Matching an antibody Fv to the surface of GABARAP

The site on human gamma-aminobutyric acid receptor-associated protein (GABARAP) posed a problem of mixed chemistry. Hydrophobic side chains lay among lysines, arginines and a few acidic residues, so a binder had to cover nonpolar surface while leaving the charged groups with either a partner or access to water.

Target sequence: MKFVYKEEHPFEKRRSEGEKIRKKYPDRVPVIVEKAPKARIGDLDKKKYLVPSDLTVGQFYFLIRKRIHLRAEDALFFFVNNVIPPTSATMGQLYQEHHEEDFFLYIAYSDESVYG

Starting antibody Fv: VH: QVQLVESGGGVVRPGRSLRLSCAASGFTLSDDSMNWVRQAPGKGLEWVAYIERDGSEKYYRDSVKGRFTISRDDSKNTLYLQMNSLRTEDTAVYYCARIEDGKDFESLVLEGMDVWGLGTTVTVSS VL: DIVMTQSPLSLSVTPGEPASISCRSSQSLLNDDGINALDWYLQKPGHSPQLLIYLNSFRASGVPDRFSGSGSGTEYTLKISRVEAEDVGVYYCMQTLEWPLTFGQGTKLEIK

Predicted complex (target, then binder):
Amino acid sequence: MKFVYKEEHPFEKRRSEGEKIRKKYPDRVPVIVEKAPKARIGDLDKKKYLVPSDLTVGQFYFLIRKRIHLRAEDALFFFVNNVIPPTSATMGQLYQEHHEEDFFLYIAYSDESVYG
Amino acid sequence: QVQLVESGGGVVRPGRSLRLSCAASGFTLSDDSMNWVRQAPGKGLEWVAYIERDGSEKYYRDSVKGRFTISRDDSKNTLYLQMNSLRTEDTAVYYCARIEDGKDFESLVLEGMDVWGLGTTVTVSS
Amino acid sequence: DIVMTQSPLSLSVTPGEPASISCRSSQSLLNDDGINALDWYLQKPGHSPQLLIYLNSFRASGVPDRFSGSGSGTEYTLKISRVEAEDVGVYYCMQTLEWPLTFGQGTKLEIK
């Protein structure tokens, strides 16, 4: 998956920041959230988030929907490594399984159930 | 390394004024929202006042509105509580407490009051 | 103002046994984000309060996993799966839904 954040920030700077934030806030996880390249959906103002490890993916989903200003009928899907994560998982479980070498978790969002 | 230290407590008569200070170290006070919480002798905790991280919003419990003013001086990294027209029921240990924000990260939920000072004692007695 | 009511007001527990502390609010604490706006604090004897659980779901940094929050709406419970000697003190719930912020009256936990 392609992320603008990785294009704009060198790996060593991302890794240094991610490592520091994990040490400073061990009960939270750093997440990058970006719109999928071809998605026809609203933009987020911010890409970089720090969320509690115990927050569920379902709770995170609702919080992001509000930030994009989606109506109840609008579709929203999250992708981690090109798959839709289960809503019952915690952000901490998702981070543990899918964080990258820079200590960030990367999530894409789209109005379609297939990444692309 | 992150620390809050209150000062300025003392014994005063009703109707007098005191200014409490809360010195912060290990973090920048203007990054976070701040509270004053008090505890009367042998009693529970009572929230007193709040100031938003950018200073844009302040809130007070009704019993202190018009008498107490929360403020801060970012150049000194210090929070203040100006207490005017003190009453005997204001007698308490006063704590300052921080609600941390994630700095450059957007926080979708805010942590509670995660850092507390040691407290400073205010006694209002005739 | 939202009134917070704790029970019991005092609790004696044998080390290693579970404990539960209840907190009831005069109105629902469920916010617009579907999160319960309730925090739990512990004040150990002679110390300042410390945050245990925020938003009834998230443990503060350094808090052991034997502490957990449960409940929703107007009824909340702090659970300690196995009480240890270091857990002595007064436990407070606090609603964070609206101003003024309000605490429960406290629950004193002692070791038997």

All structures and mutation effects described here were computed, not measured. The prefixes H: and L: mark the antibody's heavy and light chains, and residues without a prefix belong to the target. Numbering runs sequentially along each chain and follows no antibody scheme. Each variant was built on, and compared with, the parent sequence, meaning the best design up to that point.

1. H:G102D with L:A60Y greatly improved predicted binding. In CDR-H3, the glycine had only grazed L50, whereas the aspartate formed a salt bridge with K24 and a hydrogen bond to Y25. In CDR-L2, the tyrosine made as little contact with D27 as the alanine had, although neighboring L:S61 now packed against that residue. A carboxylate beside a lysine offered the most visible explanation, but neither mutation was tested alone. Both entered the parent sequence.

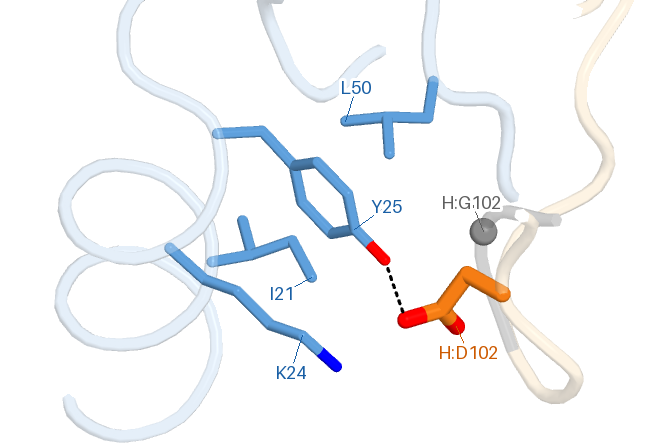
H:G102D with target residues I21, K24, Y25 and L50, showing the old side chain in gray, the new one in orange and the target's residues in blue. In every panel, a dashed line is a polar contact in that particular model; some don't hold up in repeat predictions, and the text doesn't count them.

2. The bottom line on H:D101G was much poorer predicted binding. This CDR-H3 aspartate had merely brushed Y25, and the glycine made a backbone hydrogen bond to it. Elsewhere, H:E100 gained contact with R28 while H:E106 lost its packing against R67. These changes did not explain so large a decline, though glycine may have made the loop too flexible. The parent sequence was kept.

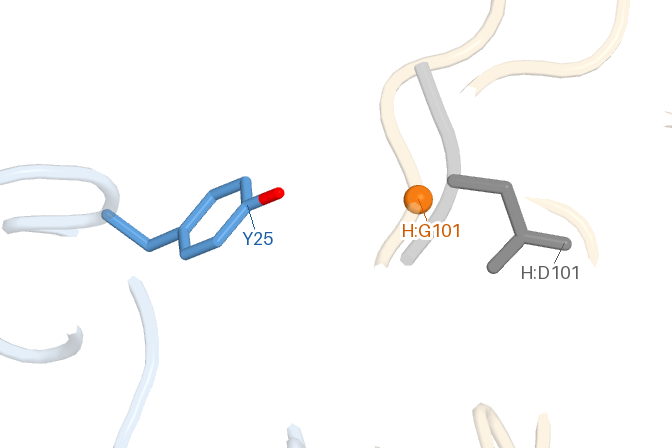
H:D101G beside target residue Y25.

3. Given L:N31E, binding was expected to be essentially unaltered. Neither asparagine nor glutamate at this CDR-L1 position held a steady contact with the target, so the added charge presumably had little to act on. Minor packing shifts elsewhere brought no net benefit, and the variant was set aside.

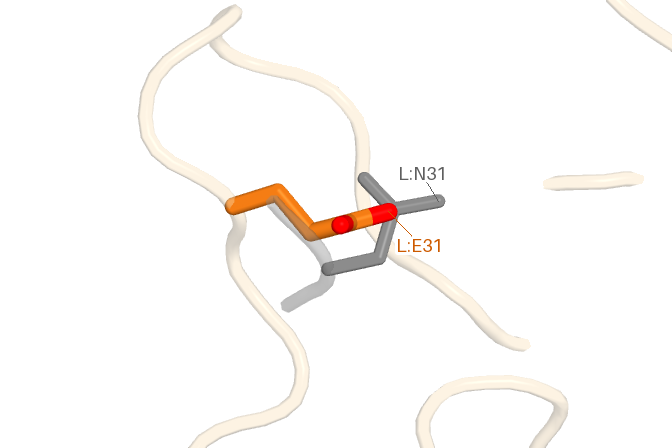
L:N31E, with no target residue near enough to be drawn.

4. L:D32Y with L:D33M greatly weakened predicted binding. Both CDR-L1 aspartates had engaged K66, L:D32 through a backbone hydrogen bond and L:D33 through a salt bridge. Their replacements both lay against L63, and the methionine made a backbone hydrogen bond to Q59, but the links to K66 were gone. Nonpolar contact was probably a poor exchange for negative charge near this lysine, although the cost could not be assigned to either mutation. Neither was kept.

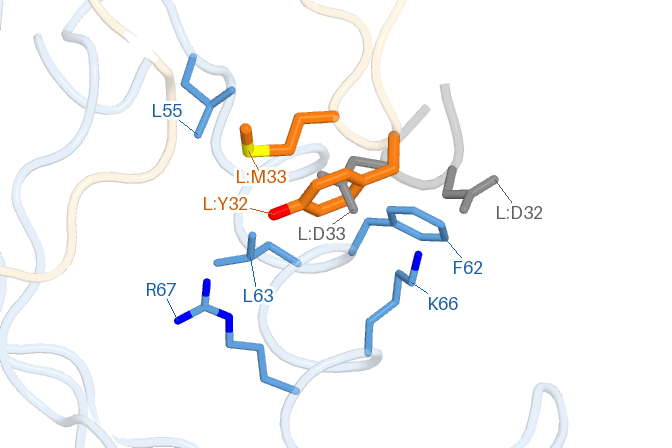
L:D32Y and L:D33M with target residues L55, F62, L63, K66 and R67.

5. For L:Y54Q, the computed verdict was much poorer binding. The framework tyrosine had rested against P52, a typical pairing of an aromatic ring with proline. With glutamine, the complex could not be modelled reliably, so its new contacts were unknown and loss of that ring packing remained a tentative explanation. The parent sequence retained the tyrosine.

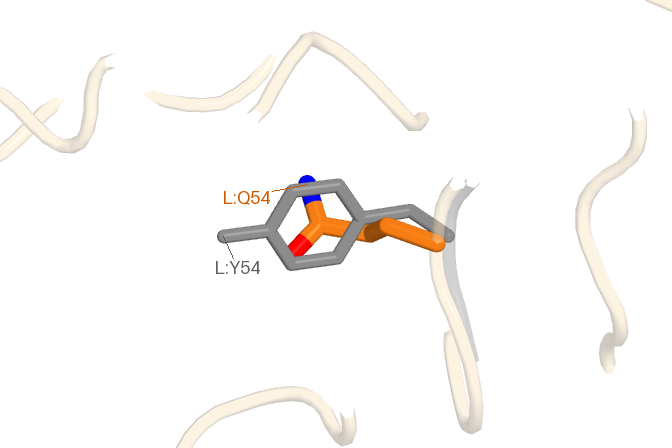
L:Y54Q, with the old binder laid onto the new pose and no target residue close enough to be drawn.

6. With L:F58M, expected binding stayed about the same. Methionine at this CDR-L2 position covered P52, D54 and L55, just as phenylalanine had. This suggested that the patch could accept a flexible hydrophobic chain of similar reach in place of a ring. The parent sequence was unchanged.

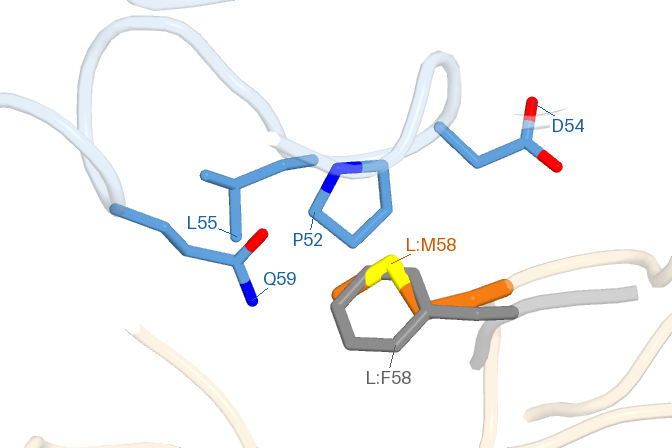
L:F58M with target residues P52, D54, L55 and Q59.

7. H:F105L with H:S107W weakened predicted binding. In CDR-H3, the phenylalanine had nestled among E17, I21, P30, K48, Y49, L50 and F104, and the smaller leucine no longer reached E17, P30 or F104. The tryptophan packed against Y25, R28 and L50, whereas serine had made only glancing contacts. An underfilled pocket may have outweighed that added surface, but the bulky tryptophan could have carried its own cost. Both mutations were dropped.

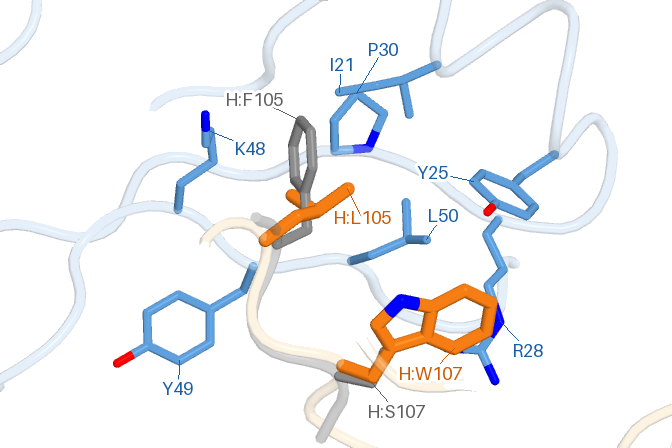
H:F105L and H:S107W with target residues I21, Y25, R28, P30, K48, Y49 and L50.

8. The bottom line on H:F105Q was a large fall in predicted binding. Of the residues that had surrounded the phenylalanine, glutamine contacted only I21 and K48, and H:L108 also lost its packing against L63. This single mutation supported the inference that the pocket favored a large hydrophobic group, since an amide fills less space and is costly to remove from water. The phenylalanine stayed.

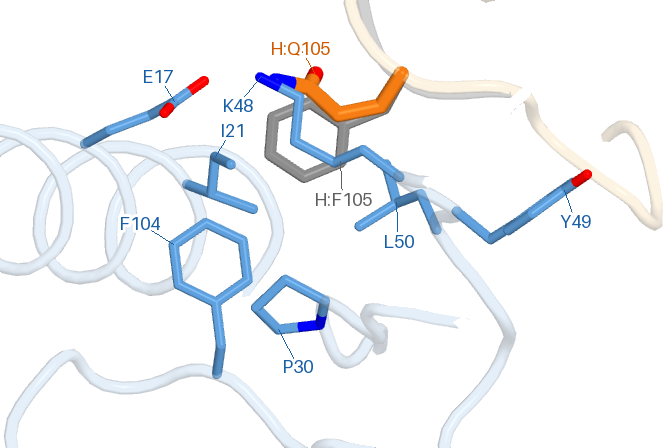
H:F105Q with target residues E17, I21, P30, K48, Y49, L50 and F104.

9. Given L:S61Y, the prediction was for binding that was little changed. The CDR-L2 serine had touched D27, and tyrosine extended that contact to P26. Extra coverage of this target loop apparently offered little, and the mutation was not carried forward.

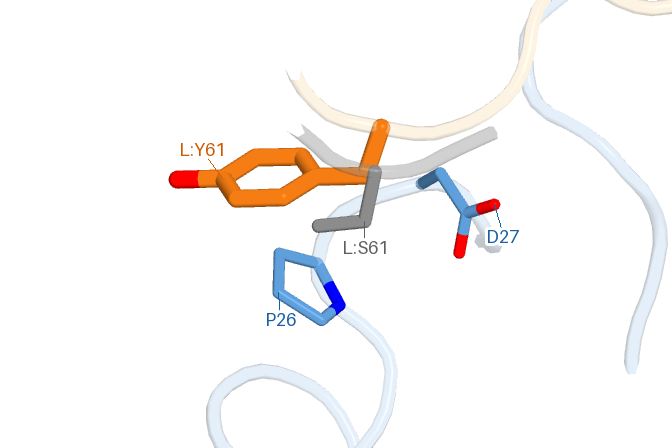
L:S61Y with target residues P26 and D27.

10. H:E111Y slightly improved predicted binding. The CDR-H3 glutamate had formed a salt bridge with R28 but also sat near the negative charge of D27. Tyrosine kept the packing against R28, reached P52 and hydrogen-bonded to the backbone of L50. These contacts and the relief of repulsion seemed to narrowly repay the lost salt bridge. The mutation joined the parent sequence.

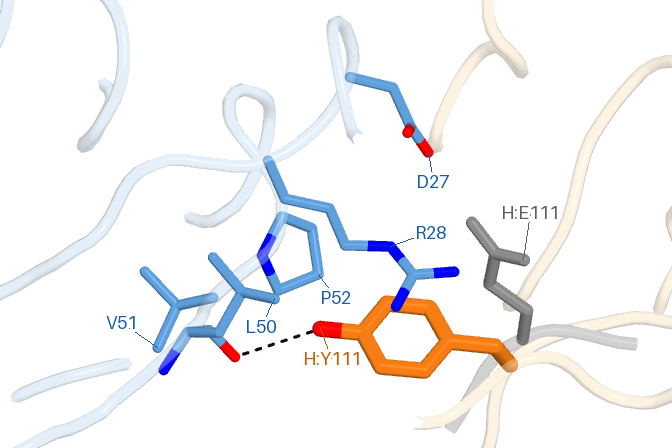
H:E111Y with target residues D27, R28, L50, V51 and P52.

11. For L:N31E with L:A37Y, the computed result was improved binding. In CDR-L1, L:E31 still had no steady target contact, while L:Y37 just reached L63, with which alanine had made no lasting contact. Elsewhere, H:D31 gained a salt bridge with K24, H:D102 a hydrogen bond to Y25, and L:D33 packing against K66, as some CDR-L2 contacts lapsed. The benefit may therefore have been indirect. The earlier neutrality of L:N31E pointed toward the tyrosine, but that test had used a different parent sequence. Both mutations were carried forward.

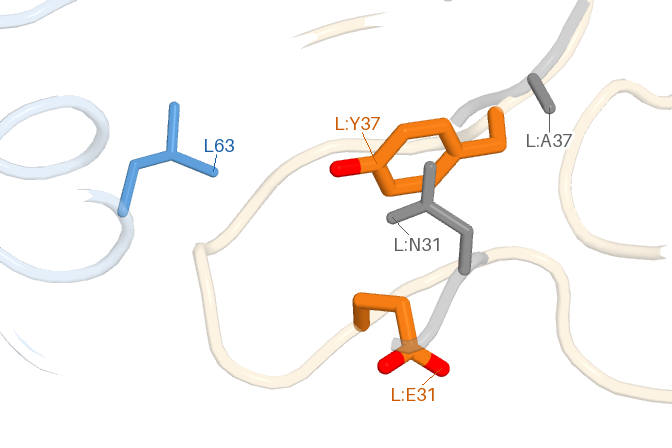
L:N31E and L:A37Y with target residue L63.

12. Given H:L108I and L:F58I, binding was expected to be diminished. In CDR-H3, isoleucine kept the leucine's contacts with Y49, F60 and L63 and added I64. In CDR-L2, isoleucine held P52 and D54 but lost L55, while L:I35 also parted from L55 and L:Y54 from P52. Looser light-chain packing was a plausible cause, though a beta-branched side chain might have fitted poorly at either position. The parent sequence stood.

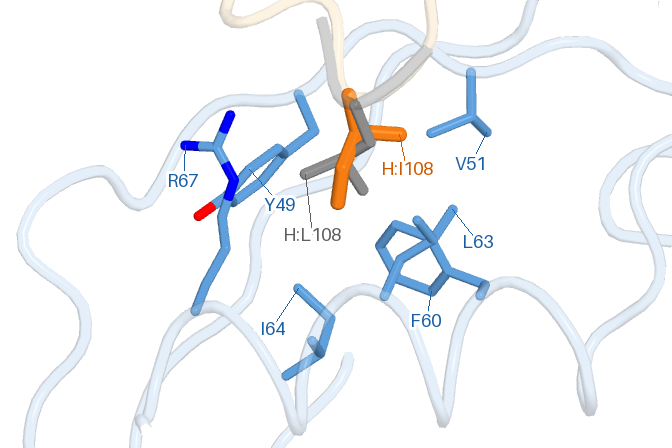
H:L108I with target residues Y49, V51, F60, L63, I64 and R67.

13. H:E106L with L:D33F sharply weakened predicted binding. In CDR-H3, leucine preserved the main-chain hydrogen bonds to K48 and L50 but could not replace the glutamate's salt bridge with R67. In CDR-L1, phenylalanine lay against F62, giving up the aspartate's contact with L63 and its salt bridge with K66. Although L:E31 now paired with K66, removing acids from this basic stretch probably cost too much. Their separate shares were unknown, and neither mutation was kept.

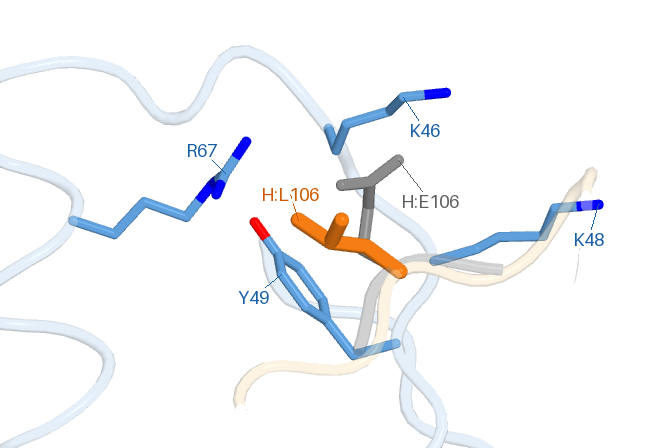
H:E106L with target residues K46, K48, Y49 and R67.

14. The bottom line on L:D32S with L:F58M was that predicted binding was largely unaffected. Serine gave up a salt bridge with K66 and only skimmed F62, while methionine again preserved the contacts with P52, D54 and L55. L:D33 kept its own salt bridge with K66, which may have made the neighboring acid dispensable. The parent sequence was retained.

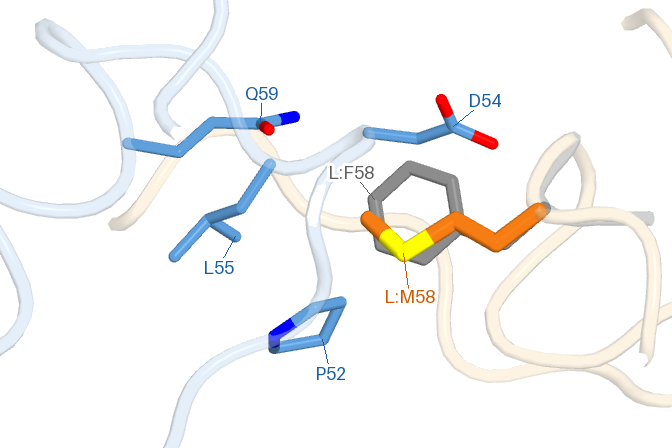
L:F58M with target residues P52, D54, L55 and Q59.

The best design overall was variant 11, which carried H:G102D, H:E111Y, L:N31E, L:A37Y and L:A60Y. Its interface was modelled with confidence, and its predicted binding was far better than that of the starting Fv.

Final sequence: VH: QVQLVESGGGVVRPGRSLRLSCAASGFTLSDDSMNWVRQAPGKGLEWVAYIERDGSEKYYRDSVKGRFTISRDDSKNTLYLQMNSLRTEDTAVYYCARIEDDKDFESLVLYGMDVWGLGTTVTVSS VL: DIVMTQSPLSLSVTPGEPASISCRSSQSLLEDDGINYLDWYLQKPGHSPQLLIYLNSFRYSGVPDRFSGSGSGTEYTLKISRVEAEDVGVYYCMQTLEWPLTFGQGTKLEIK

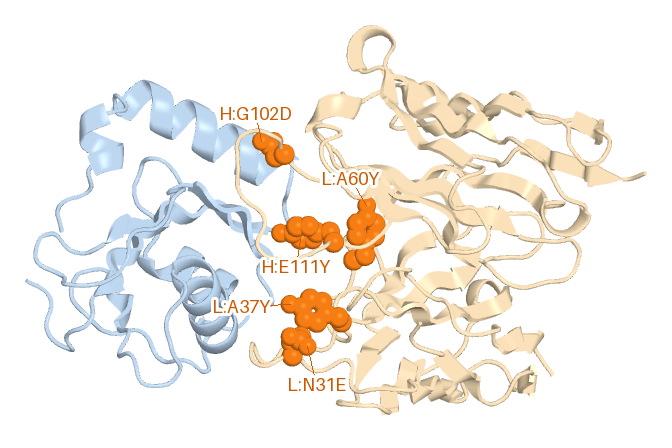
The whole final complex, with the target in pale blue, the binder in pale orange and the side chains that differ from the start as orange spheres.

Taken together, the predictions favored an interface centered on CDR-H3. A large aromatic side chain at H:105 filled the pocket lined by I21, P30, L50 and F104, while H:L108 covered Y49, F60 and L63. Between them, H:E106 paired its backbone with the target's strand and its charge with R67. Tyrosine was mildly preferred to glutamate at H:111, beside the opposing charges of D27 and R28. On the light chain, the predictions favored tyrosine at L:54 against P52, and either phenylalanine or methionine at L:58 to reach L55.

Around this core, the favored designs placed acids near the target's basic residues: H:D31 and H:D102 by K24 and Y25, and L:D33 by K66. Support for these came from contacts and paired mutations, as it did for L:Y37 and L:Y60. The predictions argued against a smaller or polar residue at H:105, glycine at H:101, glutamine at L:54, isoleucines at H:108 and L:58 together, and combinations that traded the acids facing K66 and R67 for hydrophobic side chains.